Researcher: The target is a phage head-tail joining protein from Eubacteriales, with this sequence: MRKMNQRIIISKYIGEVQNDNGFDEPTWDDEYYSCWSAFKQVSGKEFISAKANNSENIVTFTVRYCNKTKVLLEVGETKKYKVIYKNNDYDILFCSDYNNLHQWIDIKAEVKV

The starting binder is a nanobody, numbered sequentially along its chain: QVQLVESGGGLVQPGGSLRLSCAASGFTFSFYEMSWVRQAPGKGPEWIAYIIDDDAEYRDDSTKGRFTISRDNAKNTLYLQMTSLKPEDTALYYCARSAATIEDSKYRGPGTQVTVSS

Modelled complex:
């Protein structure tokens, strides 16, 4: 098992508010959940999906399966969450239950620039 | 409002044992990663251990094997069983709902003092 030595925030989408220019902007609950994670830069060879334009920017956060994180595995729920790590936002591409054991969740994510 | 209150600290001789307790309220205790953090005089805080459900992990090599973190979700209580105590374990011990950084004290109790001395 990779070392769980990186602190992350899992942030939950709350809704949208209108900005000063009249456009809707998303708002996030950055206090939804904080946890230890294992961090890994994912190569393009390890990531089958063609969604990422630059595979060097895809990372994996591995977190403990629990009440607050298991929602990431639900169809349609994943897009309601993001990861904050070292002051950068990461868009979640998809999540998986490692070996379907309900112990670890792999979060495949991409830094939002 | 999140409240965490530690107890069980005190003065103990080297080689002794203590069990720290932390009473939690104001949140759904069973949903959260909980941790113990200590801070010795003149030093920065350090993570000792954390626990999610029944799965404990230890962050501090110097206490690993001597300290055991556990929780009782029915009683909303976090525990730290400490054995083979050493003078260098002298510190203020905090119960925490684990934060994004160790410097974040938002969800942390006032701490309980452990002093290990002859």
């Amino acid at each position: 098992m990779r070392k769980m030595n990186q602190r992350i925030i899992i942030s939950k989408y709350i809704g949208e508010v209108q900005n000063d220019n009249g456009f809707d902007e998303p708002t996030w609950d950055d206090e939804y959940y904080s946890c230890w994670s294992a961090f890994k830069q994912v190569s393009g060879k390890e990531f089958i999906s063609a969604k990422a334009n630059n595979s060097e920017n895809i990372v994996t956060f591995t977190v403990r399966y629990c009440n607050k994180t298991k929602v990431l595995l639900e169809v349609g729920e994943t897009k309601k969450y993001k990861v904050i790590y070292k002051n950068n936002d990461y868009d979640i591409l998809f999540c998986s239950d490692y070996n379907n054991l309900h112990q670890w969740i792999d979060i495949k994510a991409e830094v939002k620039v | 409002q999140v409240q965490l209150v530690e107890s069980g600290g005190g003065l103990v001789q080297p080689g002794g044992s203590l069990r720290l307790s932390c009473a939690a309220s104001g949140f759904t205790f069973s949903f959260y990663e909980m941790s113990w953090v200590r801070q010795a005089p003149g030093k920065g805080p350090e993570w000792i251990a954390y626990i999610i459900d029944d799965d404990a992990e230890y962050r501090d090599d110097s206490t690993k094997g001597r300290f055991t973190i556990s929780r009782d979700n029915a009683k909303n209580t976090l525990y730290l069983q400490m054995t083979s105590l050493k003078p260098e374990d002298t510190a203020l011990y905090y119960c925490a709902r684990s934060a994004a950084t160790i410097e974040d004290s938002k969800y942390r109790g006032p701490g309980t003092q452990v002093t290990v001395s002859s």

How does it sit on the target?

Modeller: It has no reliably predicted placement. All the structures and binding effects here come from computation rather than measurement at the bench.

Researcher: The first trial makes two changes to the binder, E33W in CDR1 and S98E in CDR3. What happens?

Modeller: With no settled pose, neither old residue has contacts to describe. The pair is predicted to bind worse, and the start remains the incumbent. The variant has no dependable pose either, so contacts cannot explain the result.

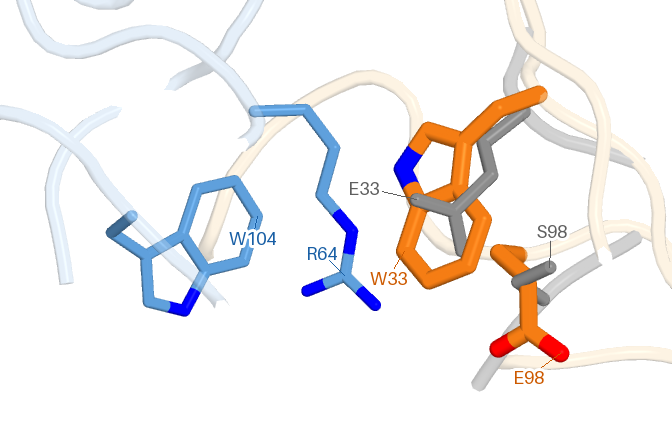
E33W and S98E near target R64 and W104, with the old binder laid onto the new pose, old side chains in gray, new ones in orange and target residues in blue. Only one of the repeated predictions is pictured each time, with dashes for its possible hydrogen bonds; some don't hold up in repeat predictions, and the text doesn't count them.

Researcher: What about F31D in CDR1, where the phenylalanine likewise has no assignable partner?

Modeller: It outperforms the start in silico by a wide margin and becomes the incumbent. The binder now has a defined pose, with D31 hydrogen bonding to target N67 and resting against target K68. A small, acidic side chain probably suits this polar, positively charged loop better than a hydrophobic ring does.

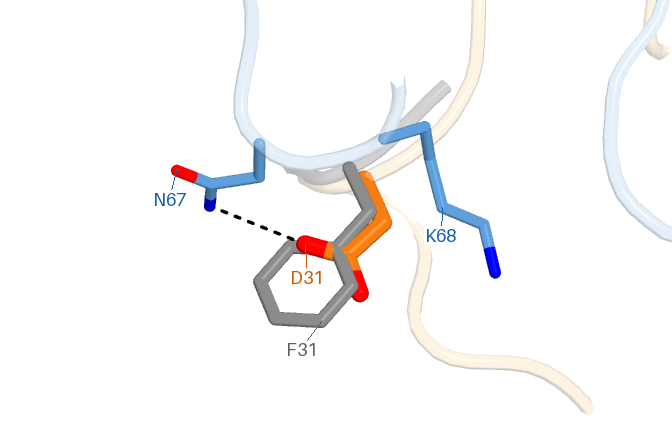
F31D beside target N67 and K68.

Researcher: Next come Y32V in CDR1 and R59V in CDR2. What do the old residues touch?

Modeller: Binder Y32 lies against target Y33 and K68 and hydrogen bonds to the latter. Binder R59 hydrogen bonds to the backbone of target M4 and leans on N5 and W36. The double change is predicted to bind far worse, and its placement becomes uncertain. Valine has neither the reach nor the polar groups for those contacts, though this trial cannot separate the two losses.

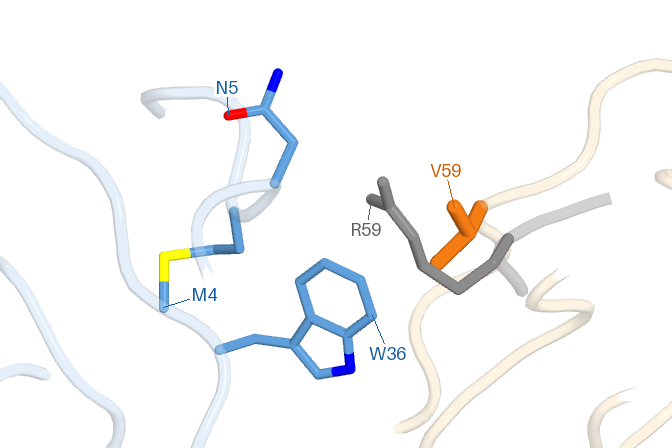
R59V with target M4, N5 and W36.

Researcher: And K106P, in CDR3?

Modeller: The lysine forms a salt bridge with target E31. With proline there, the design badly underperforms in silico and has no reliable pose. Proline removes the positive charge and restricts the backbone, and either could be responsible.

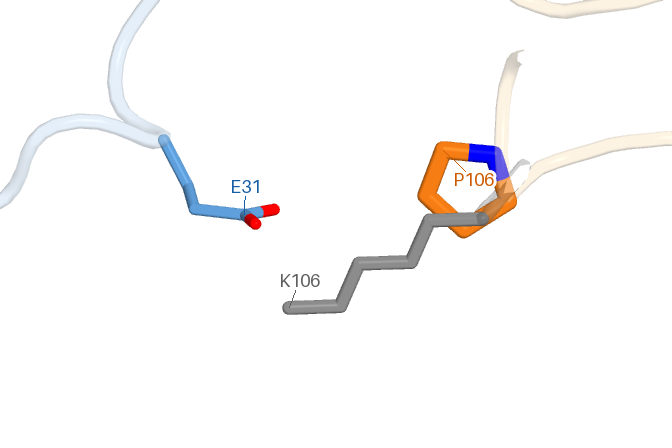
K106P next to target E31.

Researcher: How about I52L in CDR2 together with S98D in CDR3?

Modeller: Binder I52 sits against target R64 and C66, while S98 only grazes target R7 and S34. This variant is predicted to bind much worse than the incumbent. No trustworthy pose remains, so the pair alone does not show whether the altered branching or the added charge is at fault.

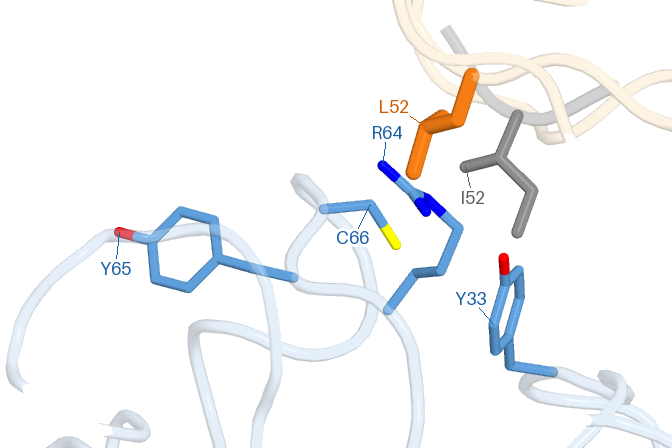
I52L among target Y33, R64, Y65 and C66.

Researcher: What does S98D do alone, in place of that light touch on target R7 and S34?

Modeller: It also underperforms heavily in silico, again without a settled pose. S98D is therefore enough for a large loss, and the effect of I52L stays unknown. Despite the nearby target arginine, there may be too little room or water here for a carboxylate. That would fit the earlier pair containing S98E too.

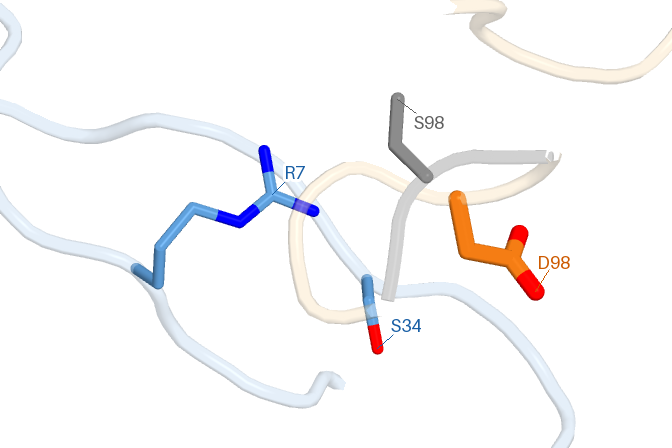
S98D near target R7 and S34, with the variant laid onto the earlier design's pose.

Researcher: Then I52V, shortening the isoleucine that meets target R64 and C66?

Modeller: This one is predicted to bind better, so the incumbent now carries F31D and I52V. Valine keeps both contacts, and binder E33 gains packing against target Y33. Trimming a carbon while keeping the branch near the backbone may let the neighbouring CDR1 settle closer.

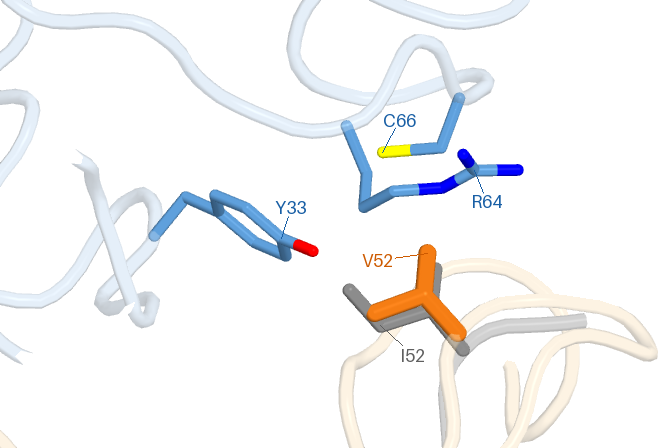
I52V with target Y33, R64 and C66.

Researcher: D31A replaces the aspartate that bonds to target N67 and touches K68. How does it fare?

Modeller: It underperforms the incumbent in silico. Alanine still touches K68 but loses the hydrogen bond, which suggests that the aspartate's polar group contributes something beyond simply being smaller than phenylalanine. D31 stays.

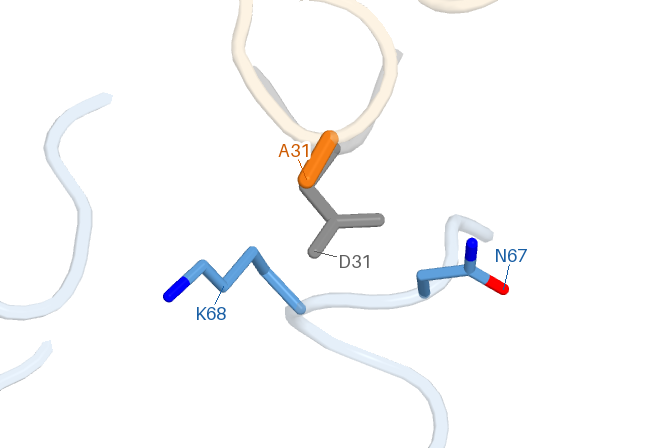
D31A beside target N67 and K68.

Researcher: What about R59S, at the arginine spanning target M4, N5 and W36?

Modeller: The design is predicted to bind far worse. Serine makes no lasting contact with the target, and binder E33 trades its packing on target Y33 for a backbone hydrogen bond. The long arginine seems necessary to reach this patch, consistent with the earlier pair containing R59V.

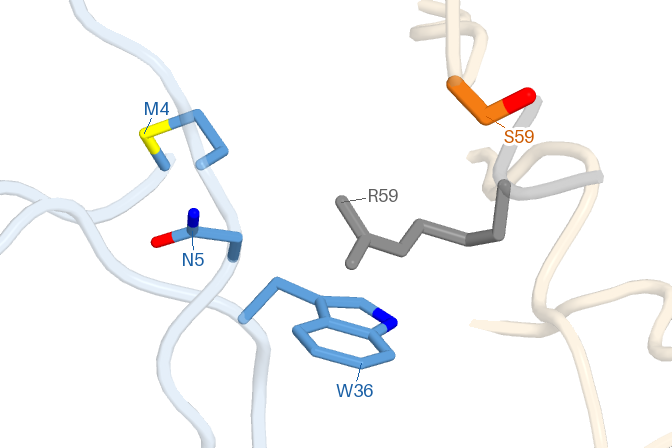
R59S with target M4, N5 and W36.

Researcher: Next is E33D. What is the glutamate doing in the incumbent?

Modeller: It forms a salt bridge with target R7, lies against Y33 and C35, and hydrogen bonds to the backbone of W36. Aspartate underperforms it severely in silico, leaving the binder without a dependable placement. The charge is the same, so length is the likely issue: a shorter side chain may not reach both the arginine and the strand backbone.

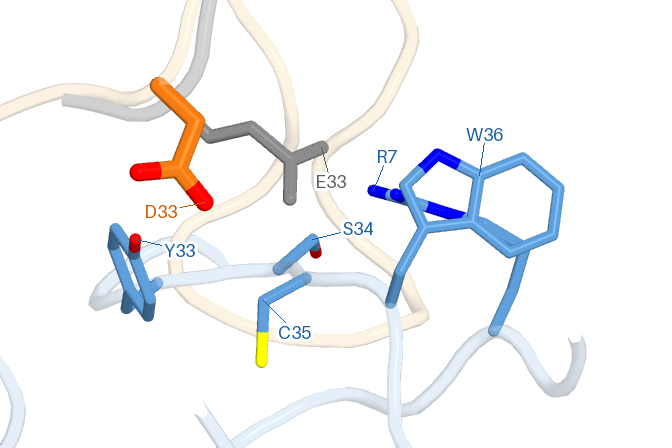
E33D near target R7, Y33, S34, C35 and W36, with the variant laid onto the earlier design's pose.

Researcher: And A99P, in CDR3?

Modeller: Binder A99 makes a backbone hydrogen bond to target R7. The proline variant is predicted to bind much worse, and no clear pose emerges. Proline lacks an amide hydrogen and limits the loop's shape, either of which could disrupt that bond.

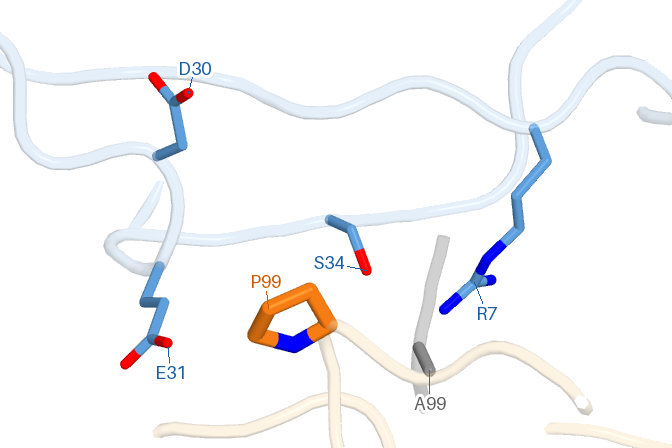
A99P with target R7, D30, E31 and S34.

Researcher: What happens with E33V and Y50V together?

Modeller: Binder E33 holds its network with target R7, Y33, C35 and W36, and Y50 in CDR2 rests on that same W36. In silico, the pair underperforms by a large margin and cannot be placed reliably. Losing the glutamate could be enough, given E33D, but the share due to Y50V is unresolved.

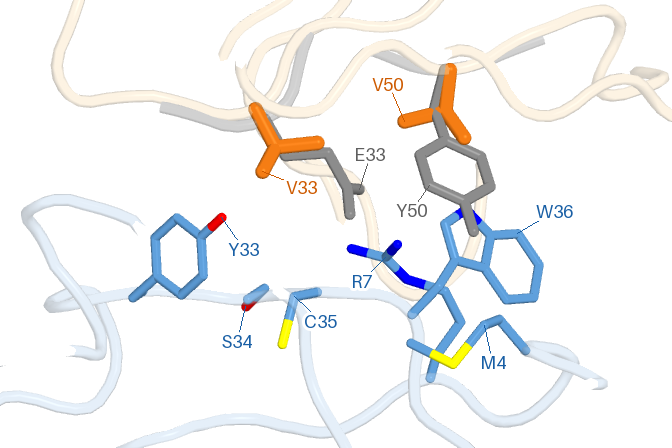
E33V and Y50V near target M4, R7, Y33, S34, C35 and W36, with the variant laid onto the earlier design's pose.

Researcher: How about A100L, in CDR3?

Modeller: The alanine touches target I9. Leucine is predicted to bind about equally well, so the incumbent keeps A100. The larger side chain spreads across target R7, I8 and I9, and the contacts do not explain why this brings no gain.

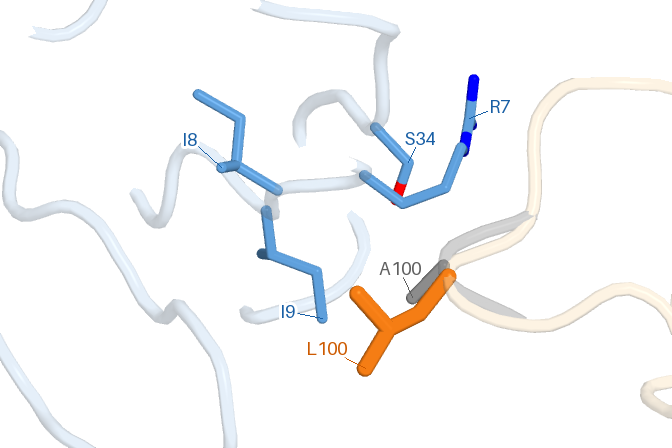
A100L alongside target R7, I8, I9 and S34.

Researcher: The next trial combines Y32W in CDR1 with Y107H in CDR3. What comes of it?

Modeller: Binder Y32 has its packing on target Y33 and K68 and its hydrogen bond to K68. Binder Y107 both rests against and hydrogen bonds to target E31. The combination outperforms the incumbent in silico, and both changes are carried forward. W32 gives up the hydrogen bond but covers target Y32 as well as Y33 and K68. H107 retains only the hydrogen bond to E31, and binder framework residue W47 gains contact with target R7. The broader ring is a plausible reason, but neither change is isolated.

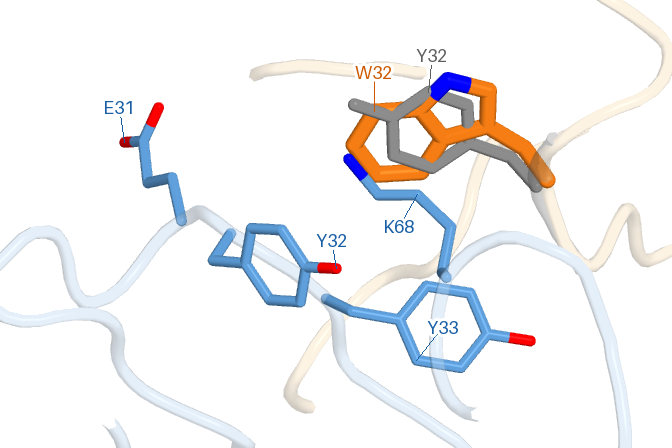
Binder Y32W with target E31, Y32, Y33 and K68.

Researcher: What about Y50E, at the tyrosine resting on target W36?

Modeller: Predicted binding is essentially unchanged, and Y50 stays. The glutamate keeps the packing and adds a hydrogen bond to W36. Meanwhile, binder E33 loses its contact with target C35 and its bond to the W36 backbone, and R59 comes away from target N5. The gain and losses may cancel.

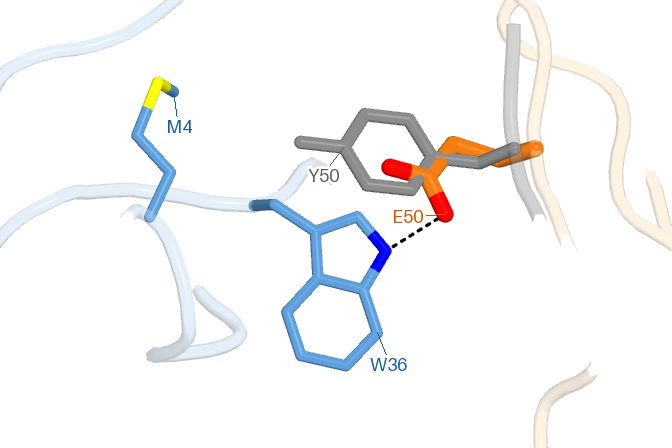
Y50E near target M4 and W36.

Researcher: And A99G, at the alanine with the backbone bond to target R7?

Modeller: It is predicted to bind worse. Glycine keeps that bond and adds another to target S34, but binder S98 loses a hydrogen bond to the S34 backbone, and W47 parts from target R7. Glycine may make the loop too flexible. Taken with proline, this suggests that alanine supports a suitable backbone shape.

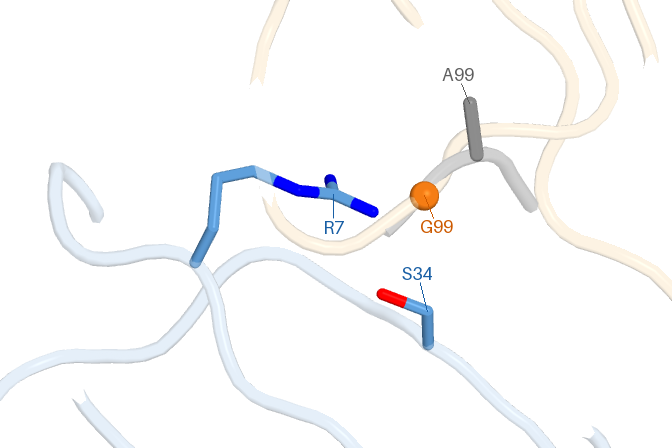
A99G with target R7 and S34.

Researcher: What do W32D and K106R do together?

Modeller: Binder W32 covers target Y32, Y33 and K68, while K106 pairs with target E31. The variant greatly underperforms the incumbent in silico. D32 forms a salt bridge with K68 and R106 keeps the one with E31, but the aromatic packing is gone. Binder S98 gains contact with target S34, H107 loses its bond to E31, and binder R97 ends up near the like-charged target K68. Lost packing and repulsion may outweigh the new salt bridge, though the blame cannot be assigned to either change alone.

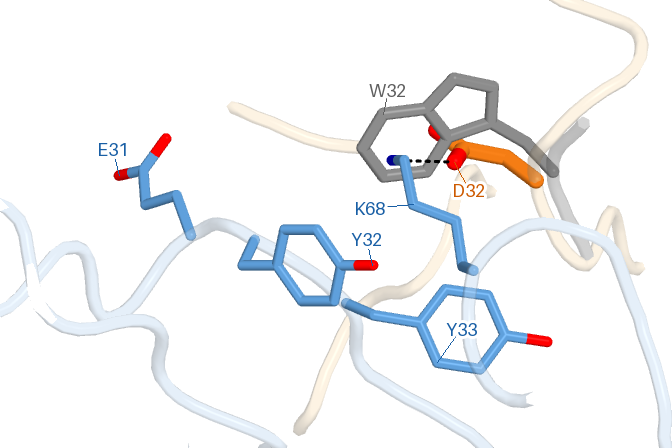
Binder W32D with target E31, Y32, Y33 and K68.

Researcher: Which design comes out best overall?

Modeller: The one carrying F31D, Y32W, I52V and Y107H. It has a confidently modelled interface and is predicted to bind far better than the start. Its sequence is: QVQLVESGGGLVQPGGSLRLSCAASGFTFSDWEMSWVRQAPGKGPEWIAYIVDDDAEYRDDSTKGRFTISRDNAKNTLYLQMTSLKPEDTALYYCARSAATIEDSKHRGPGTQVTVSS

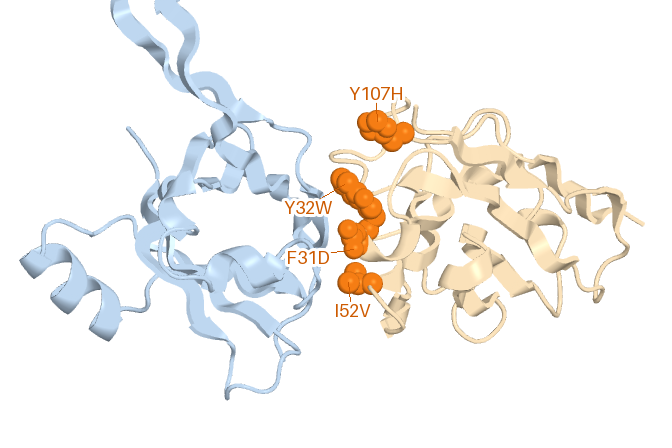
The whole final complex, with the target in pale blue, the binder in pale orange and side chains that differ from the start as orange spheres.

Researcher: So what does this target want from a binder?

Modeller: In CDR1, the predictions favor aspartate at 31 for target N67 and K68, an aromatic ring at 32 against target Y33 and K68, and the full length of glutamate at 33 for target R7 and the W36 backbone.

In CDR2, they favor a compact valine at 52 against target R64 and C66, and a long arginine at 59 reaching target M4, N5 and W36. Binder D55 makes a salt bridge with target R64, and framework W47 contacts target R7 and W36, though neither is varied here. In CDR3, they favor serine at 98 and alanine at 99 along the target's strands, with lysine at 106 and a hydrogen-bonding side chain at 107 facing target E31.

Binder positions 50 and 100 allow some latitude, accepting glutamate and leucine respectively without predicted gain. The predictions argue against shortening 33 or 59, placing an acid at 98, putting proline at 99 or 106, and using glycine at 99.